A minibinder against a U2A'/phosphoprotein 32 family protein

The surface this binder covered was a row of strands and their adjoining loops, where tryptophan and tyrosine rings lay among serines and charged side chains. It belonged to our target, the U2A'/phosphoprotein 32 family A C-terminal domain-containing protein from Neoptera.

The target sequence, possibly a single domain of that protein: MAKRLTEEMVIARTKISDLSKIKRLNCWGSELVDVSLLRRIPNVEVLSLSINKIDTLVDFQFCKRLEELYIRQNDIRNLHEVVYLQNLTNLKNLWLGENPCCNTDGYRLAVIKALPQLQKLDNVAITQEELRDSQRRGKALCHPEDAHEESEEEYVAEVA

The 88-residue starting minibinder: NNEGESLEEVFDQALASMTRIARMYKKFGNSPRMKDLFAIGMSLFIAAAATGDKETARKLLSQLQKVVELAKEEAKKQIAEKKKKKKN

Modelled complex:
């Protein structure tokens, strides 16, 4: 059964019953797949969701105040998913390592190009040289729906 | 700013370190030293996760990272011992 982030889990972890007041949430290692509840936690600034089974970043776009996202060792297969984070202007620290999308050629520069607001990616500070390189040679990413079929079909065929 | 790390960042660094130790333990847990390193690592991780104080968590993380290096050394030793047995 796909596990869903619930209000009960969030209240238990934060001891805050008003979801709009939650600034920091840690639900690591909880086998989560569905985090659509995040759409009701719009003021969260720090999310620690490492070691889960999350396969899309779509729900994170609603967390407009997000500054730090720790989503290491999840199930994000399509690198284009990071475009959902593009409008999170406060996002400075992203840990996306050990997701299948990390096996994409040019992974680091593509992420830096898509998310120029980042200061740190995968626990390694982003240098000015990397930022310049990402603008020159980083692969352009597009909205996941526009690239979804190509990337997902190729990945699934390889695994099958 | 120049301190750099949030408490949550320190936590995820500790979690990543502990995950590395756990993977090595899964492969080489028959080694008494690897068993000891796993137990020490788990104790450090639990303390780092529980503290709530960034400086204390940072110090515990530093100790946990040293355990990672010791576990890597033990894993290399175990791999070398397996290669000797296969050749003999």
């Amino acid at each position: 059964m796909a596990k869903r982030l619930t209000e009960e889990m969030v209240i238990a972890r934060t001891k805050i019953s008003d979801l709009s007041k939650i600034k920091r949430l840690n639900c690591w290692g909880s086998e989560l797949v569905d985090v659509s509840l995040l759409r009701r936690i719009p003021n969260v600034e720090v999310l620690s969701l490492s070691i889960n089974k999350i396969d899309t970043l779509v729900d994170f776009q609603f967390c407009k105040r997000l500054e730090e996202l720790y989503i290491r060792q999840n199930d994000i297969r399509n690198l284009h998913e990071v475009v959902y984070l593009q409008n999170l202007t406060n996002l400075k620290n992203l840990w996306l390592g050990e997701n299948p999308c990390c096996n994409t050629d040019g992974y680091r520069l593509a992420v830096i190009k898509a998310l120029p607001q980042l200061q740190k990616l995968d626990n390694v500070a982003i240098t000015q040289e990397e930022l310049r390189d990402s603008q020159r040679r980083g692969k352009a990413l597009c909205h996941p729906e526009d690239a979804h079929e190509e990337s997902e079909e190729e990945y699934v065929a390889e695994v099958a | 700013n120049n301190e750099g790390e949030s408490l949550e960042e320190v936590f995820d660094q500790a979690l990543a370190s502990m995950t590395r130790i756990a993977r090595m333990y899964k492969k080489f847990g028959n080694s008494p030293r690897m068993k000891d390193l796993f137990a020490i690592g788990m104790s450090l991780f639990i303390a780092a996760a529980a503290t709530g104080d960034k400086e204390t968590a940072r110090k515990l993380l530093s100790q946990l990272q040293k355990v990672v290096e010791l576990a890597k050394e033990e894993a290399k030793k175990q791999i070398a011992e397996k290669k000797k047995k296969k050749k003999n």

Every structure and binding effect here was predicted, not measured. Each candidate was made from the best design so far, which I'll call the baseline, and compared with it.

The sequence containing p.Asp12Leu was predicted to bind far more loosely. In the binder's first helix, Asp12 had hydrogen-bonded to target Ser48 and Ser50 while resting against Tyr70 and Trp95. With leucine, no reliable binding arrangement emerged, plausibly because a hydrocarbon side chain offered those hydroxyls no partner.

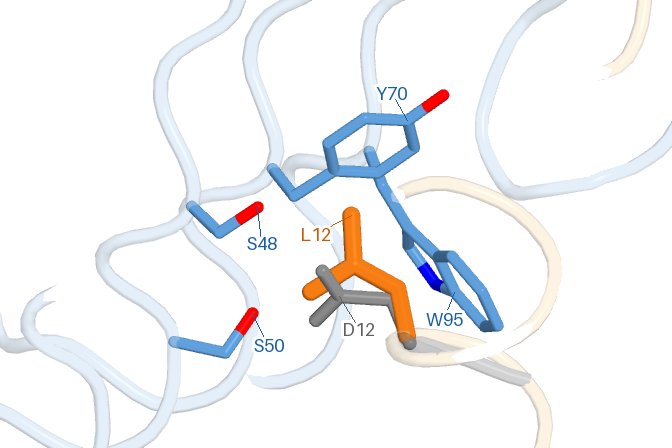
Binder p.Asp12Leu overlaid on the earlier pose, with the old side chain gray, the new one orange, and target Ser48, Ser50, Tyr70 and Trp95 blue. Dashes in these pictures mark polar contacts in a single prediction; only those that persist from model to model count as bonds in the text.

So here's the deal with p.Glu8Ile plus p.Asp12Leu: modelled binding was much worse. Binder Glu8, one turn before Asp12, had touched target Val46 and formed a salt bridge with Arg24. This candidate could not be placed with confidence, but the leucine alone had already done that, so isoleucine's effect stayed hidden.

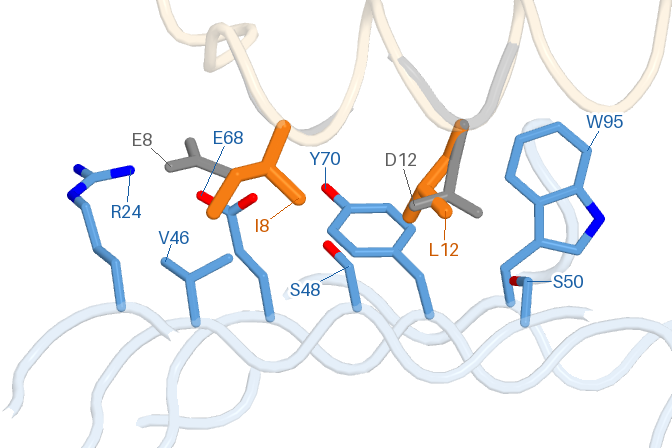
Binder p.Glu8Ile and p.Asp12Leu overlaid on the earlier pose, with target Arg24, Val46, Ser48 and Ser50.

The edit p.Leu15Phe was expected to lower affinity sharply. Leu15, farther along the first helix, had nestled against target Trp28 and Ile51. Phenylalanine left the docking uncertain, suggesting that a rigid ring was too bulky there.

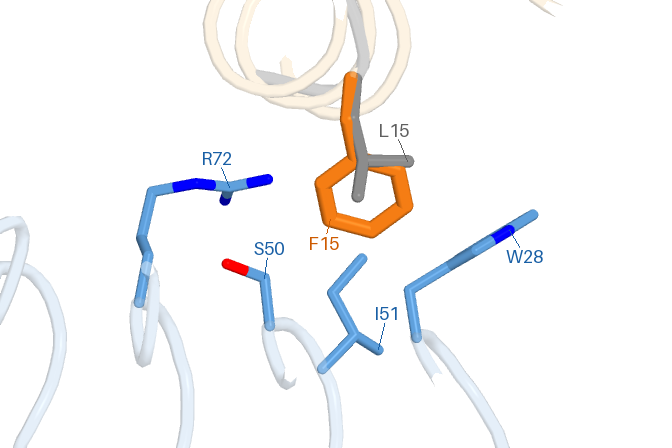
Binder p.Leu15Phe overlaid on the earlier pose, with target Trp28 and Ile51.

For p.Glu9Ala with p.Phe11Gln, the predicted effect was favorable, and both first-helix edits entered the baseline. Ala9 still touched target Tyr70 but gave up glutamate's hydrogen bond to Asn93 and salt bridge with Lys120. Gln11 lay against target Trp28, as phenylalanine had. Elsewhere, binder Ala49 reached Trp28 and Asp12 gained a backbone hydrogen bond with target Arg72, while Gln13 lost its hydrogen bond to target Asn123. The binder may have settled differently, though neither edit could be credited alone.

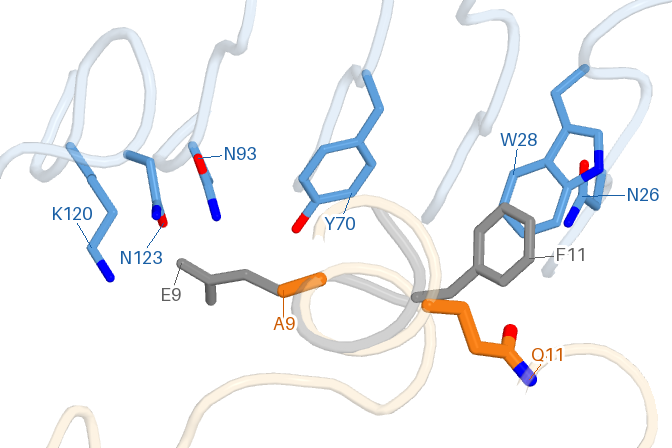
Binder p.Glu9Ala and p.Phe11Gln, with target Trp28, Tyr70, Asn93 and Lys120.

The candidate containing p.Glu5Ser and p.Asp12Thr bound far more loosely in the prediction. Glu5, in the binder's opening loop, had paired with target Lys120, and Asp12 had engaged target Ser50 and Arg72. No dependable complex emerged, perhaps because two short, neutral side chains could not replace those carboxylates.

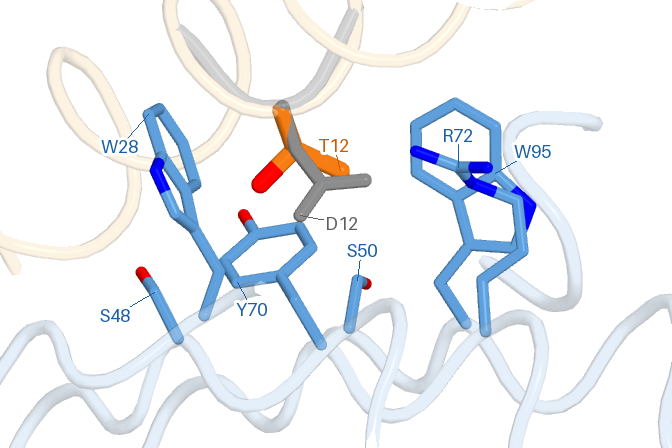
Binder p.Asp12Thr overlaid on the earlier pose, with target Ser48, Ser50 and Arg72.

As for p.Glu5Arg, it was predicted to bind worse. The loop's salt bridge with target Lys120 gave way to two neighboring positive charges, so attraction had probably become repulsion.

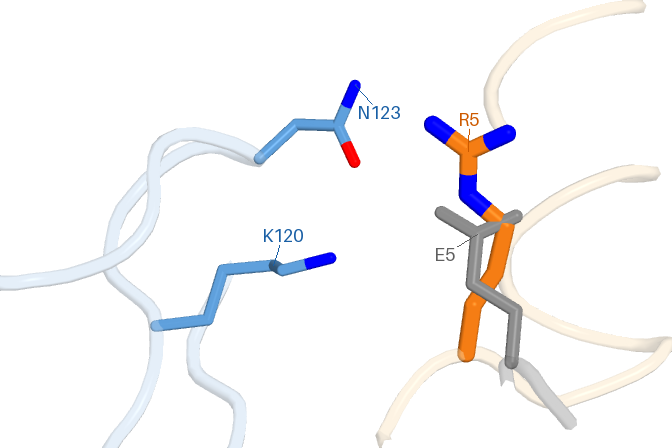
Binder p.Glu5Arg, with target Lys120 and Asn123.

Together, p.Glu8Asp and p.Arg23Leu were expected to lower affinity. The shorter Asp8 kept glutamate's contacts, including the bridge to target Arg24. Binder Arg23, in the first helix, had paired with target Glu98, whereas leucine found no lasting partner. That loss seemed the likelier cost, even though binder Gln13 recovered its hydrogen bond to target Asn123.

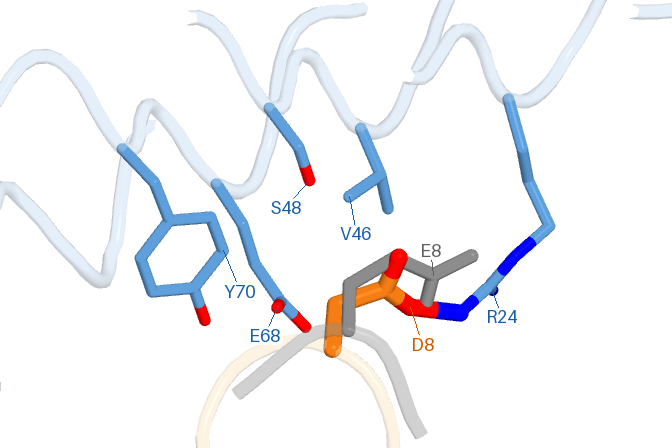
Binder p.Glu8Asp, with target Arg24, Val46, Glu68 and Tyr70.

For p.Ala9Glu with p.Leu15Tyr, the computed effect was strongly unfavorable. Ala9 had touched target Tyr70, and Leu15 had met Trp28 and Ile51, but this candidate had no trustworthy placement. Since the starting design had docked with Glu9, suspicion fell on another aromatic ring at position 15.

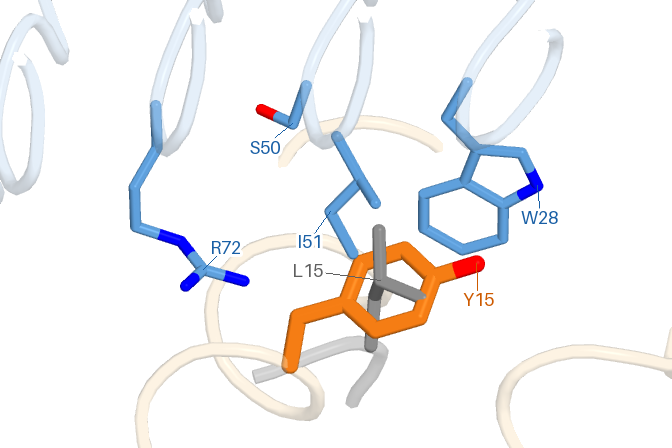
Binder p.Leu15Tyr, with target Trp28, Ser50, Ile51 and Arg72.

The sequence containing p.Glu8Thr and p.Asp36Leu was predicted to bind much more loosely. Thr8 stayed against target Val46 and Tyr70 but lost the Arg24 bridge. Position 36, in the binder's second helix, had no persistent target contact before or after. Threonine's branching might have strained the first helix, or Leu36 might have disturbed the fold; the contacts did not settle it.

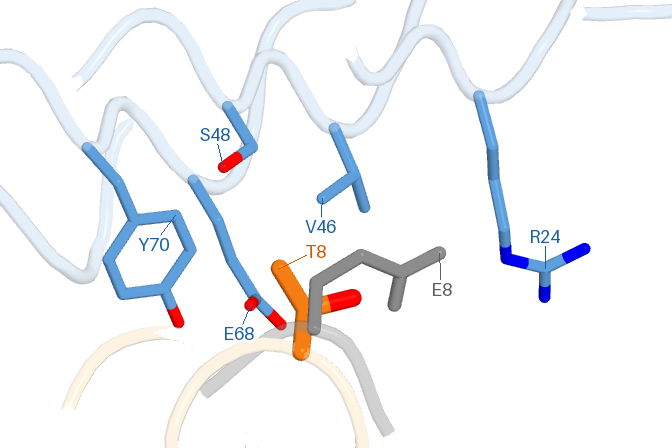
Binder p.Glu8Thr, with target Arg24, Val46 and Tyr70.

Here's the deal with p.Glu8Gln: it was predicted to bind better, and it became the baseline. Glutamate had paired with target Arg24 but also sat near the negative Glu68. Glutamine, similar in size but neutral, shed both interactions, kept Val46 and Tyr70, and added Asn26 and Ser48. Binder Asp12 traded its bonds with target Arg72 for contact with Trp28 and a hydrogen bond to Ser48, while Ala9 eased off target Tyr70. Less repulsion and a closer fit apparently outweighed the lost bridges.

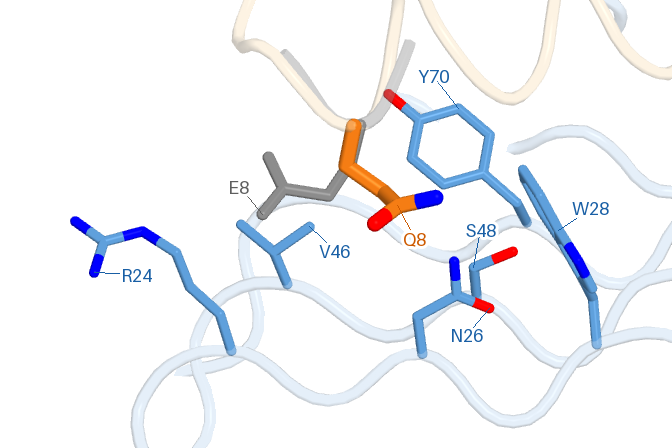
Binder p.Glu8Gln, with target Arg24, Asn26, Val46, Ser48 and Tyr70.

The edits p.Gln11Lys and p.Asp12Tyr were expected to lower affinity greatly. Both original residues had touched target Trp28, and Asp12 had bonded to both serines. No convincing pose remained. A large ring probably could not fit where the carboxylate had, although lysine may have contributed.

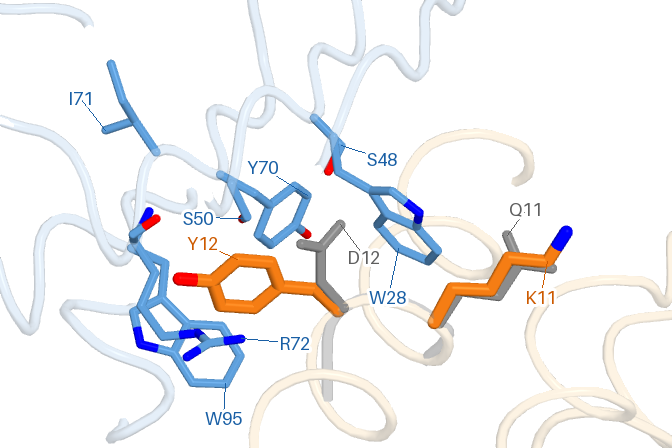
Binder p.Gln11Lys and p.Asp12Tyr overlaid on the earlier pose, with target Trp28, Ser48, Ser50 and Tyr70.

For p.Asp12Glu with p.Glu55Lys, the predicted effect was favorable, and both were carried forward. Glu12 kept the hydrogen bonds to target Ser48 and Ser50 and the contacts with Trp28, Tyr70 and Trp95. Position 55, in the binder's third helix, made no sustained target contact either way. Glutamate's extra reach may have seated the carboxylate more comfortably, but the unchanged contacts did not explain the gain or show which edit produced it.

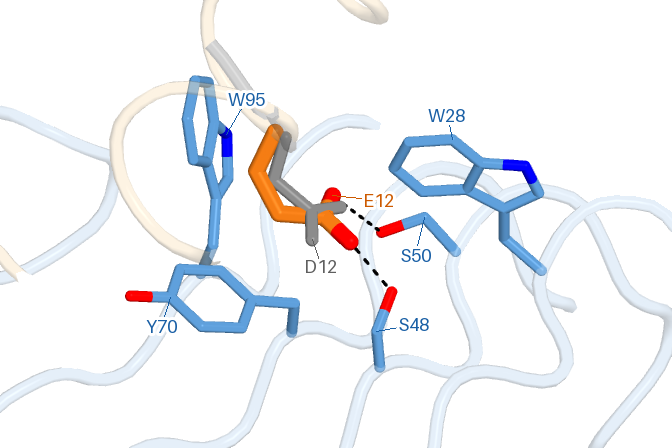
Binder p.Asp12Glu, with target Trp28, Ser48, Ser50, Tyr70 and Trp95.

The candidate containing p.Glu5Gln and p.Gln13Arg was modelled as binding far more loosely. Gln5 merely grazed target Lys120, without the salt bridge. Arg13 lay against target Trp95 and Asn123, as glutamine had. Target Trp28 gained a hydrogen bond from binder Glu12 but lost contact with Ala49. The missing charge pair plausibly hurt, though arginine's share could not be separated.

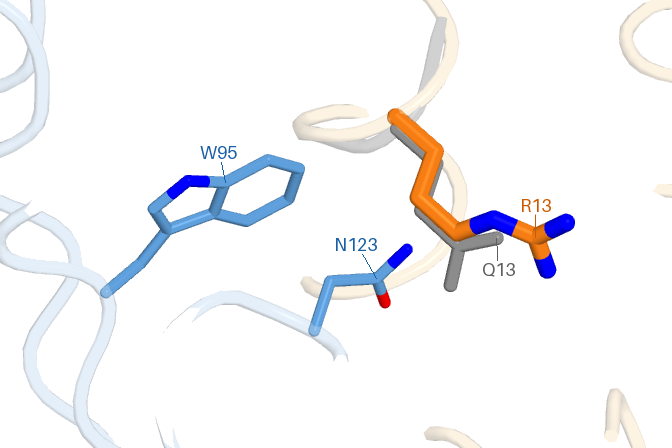
Binder p.Gln13Arg, with target Trp95 and Asn123.

And the story with p.Gln8Trp plus p.Ala9Ser: predicted binding was about the same, so the baseline stayed. Trp8 leaned on target Arg24 and Val46, giving up glutamine's contacts with Asn26, Ser48 and Tyr70. Ser9, like alanine, only brushed the surface, and binder Glu12 gained a hydrogen bond to target Trp28. Position 8 apparently had room for quite different neutral side chains.

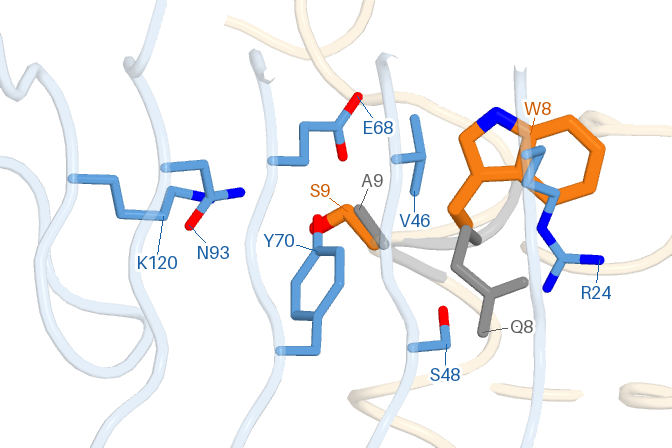
Binder p.Gln8Trp and p.Ala9Ser, with target Arg24, Val46, Tyr70 and Asn93.

The pair p.Leu15Val and p.Phe45Tyr was expected to lower affinity steeply. The shorter Val15 kept target Trp28 but no longer reached Ile51. In the binder's second helix, Phe45 had pressed against Trp28, whereas tyrosine hardly met it, and Ala49 lost that contact too. Either edit, or both, may have loosened this hydrophobic cluster.

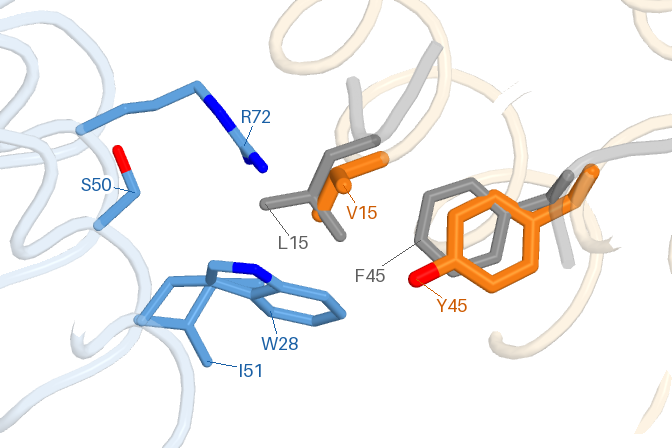
Binder p.Leu15Val and p.Phe45Tyr, with target Trp28 and Ile51.

The best design overall carried p.Glu8Gln, p.Glu9Ala, p.Phe11Gln, p.Asp12Glu and p.Glu55Lys. It was predicted to bind far better than the start, with a confidently modelled interface.

Its sequence: NNEGESLQAVQEQALASMTRIARMYKKFGNSPRMKDLFAIGMSLFIAAAATGDKKTARKLLSQLQKVVELAKEEAKKQIAEKKKKKKN

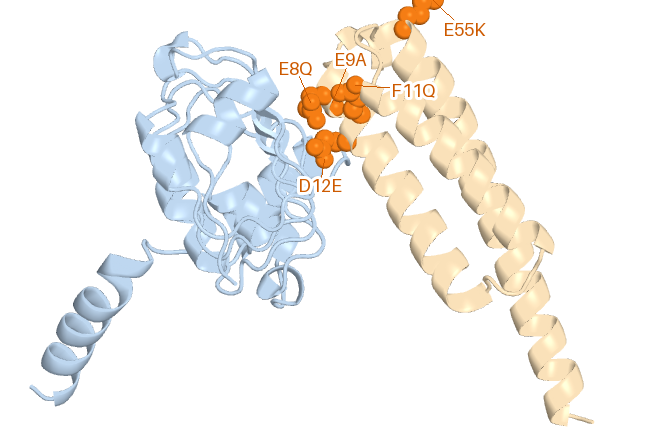
The final complex, with the target pale blue, the binder pale orange, and side chains changed from the start as orange spheres.

So what did this target want? The predictions favored a carboxylate at binder position 12, glutamate in the best design, meeting target Ser48 and Ser50 amid aromatic rings. They favored leucine at 15 against target Trp28 and Ile51, with binder Gln11, Phe45 and Ala49 also gathered around that tryptophan. At 8, neutral glutamine outperformed glutamate, and a small residue sufficed at 9. They also favored keeping binder Glu5 opposite target Lys120 and, less certainly, Arg23 opposite target Glu98 and Gln13 against target Trp95.

The clearest things to avoid, by these predictions, were leucine at 12, phenylalanine at 15 and arginine at 5. Paired edits cast similar doubt on other uncharged residues at 12, on tyrosine or valine at 15, and on tyrosine at 45.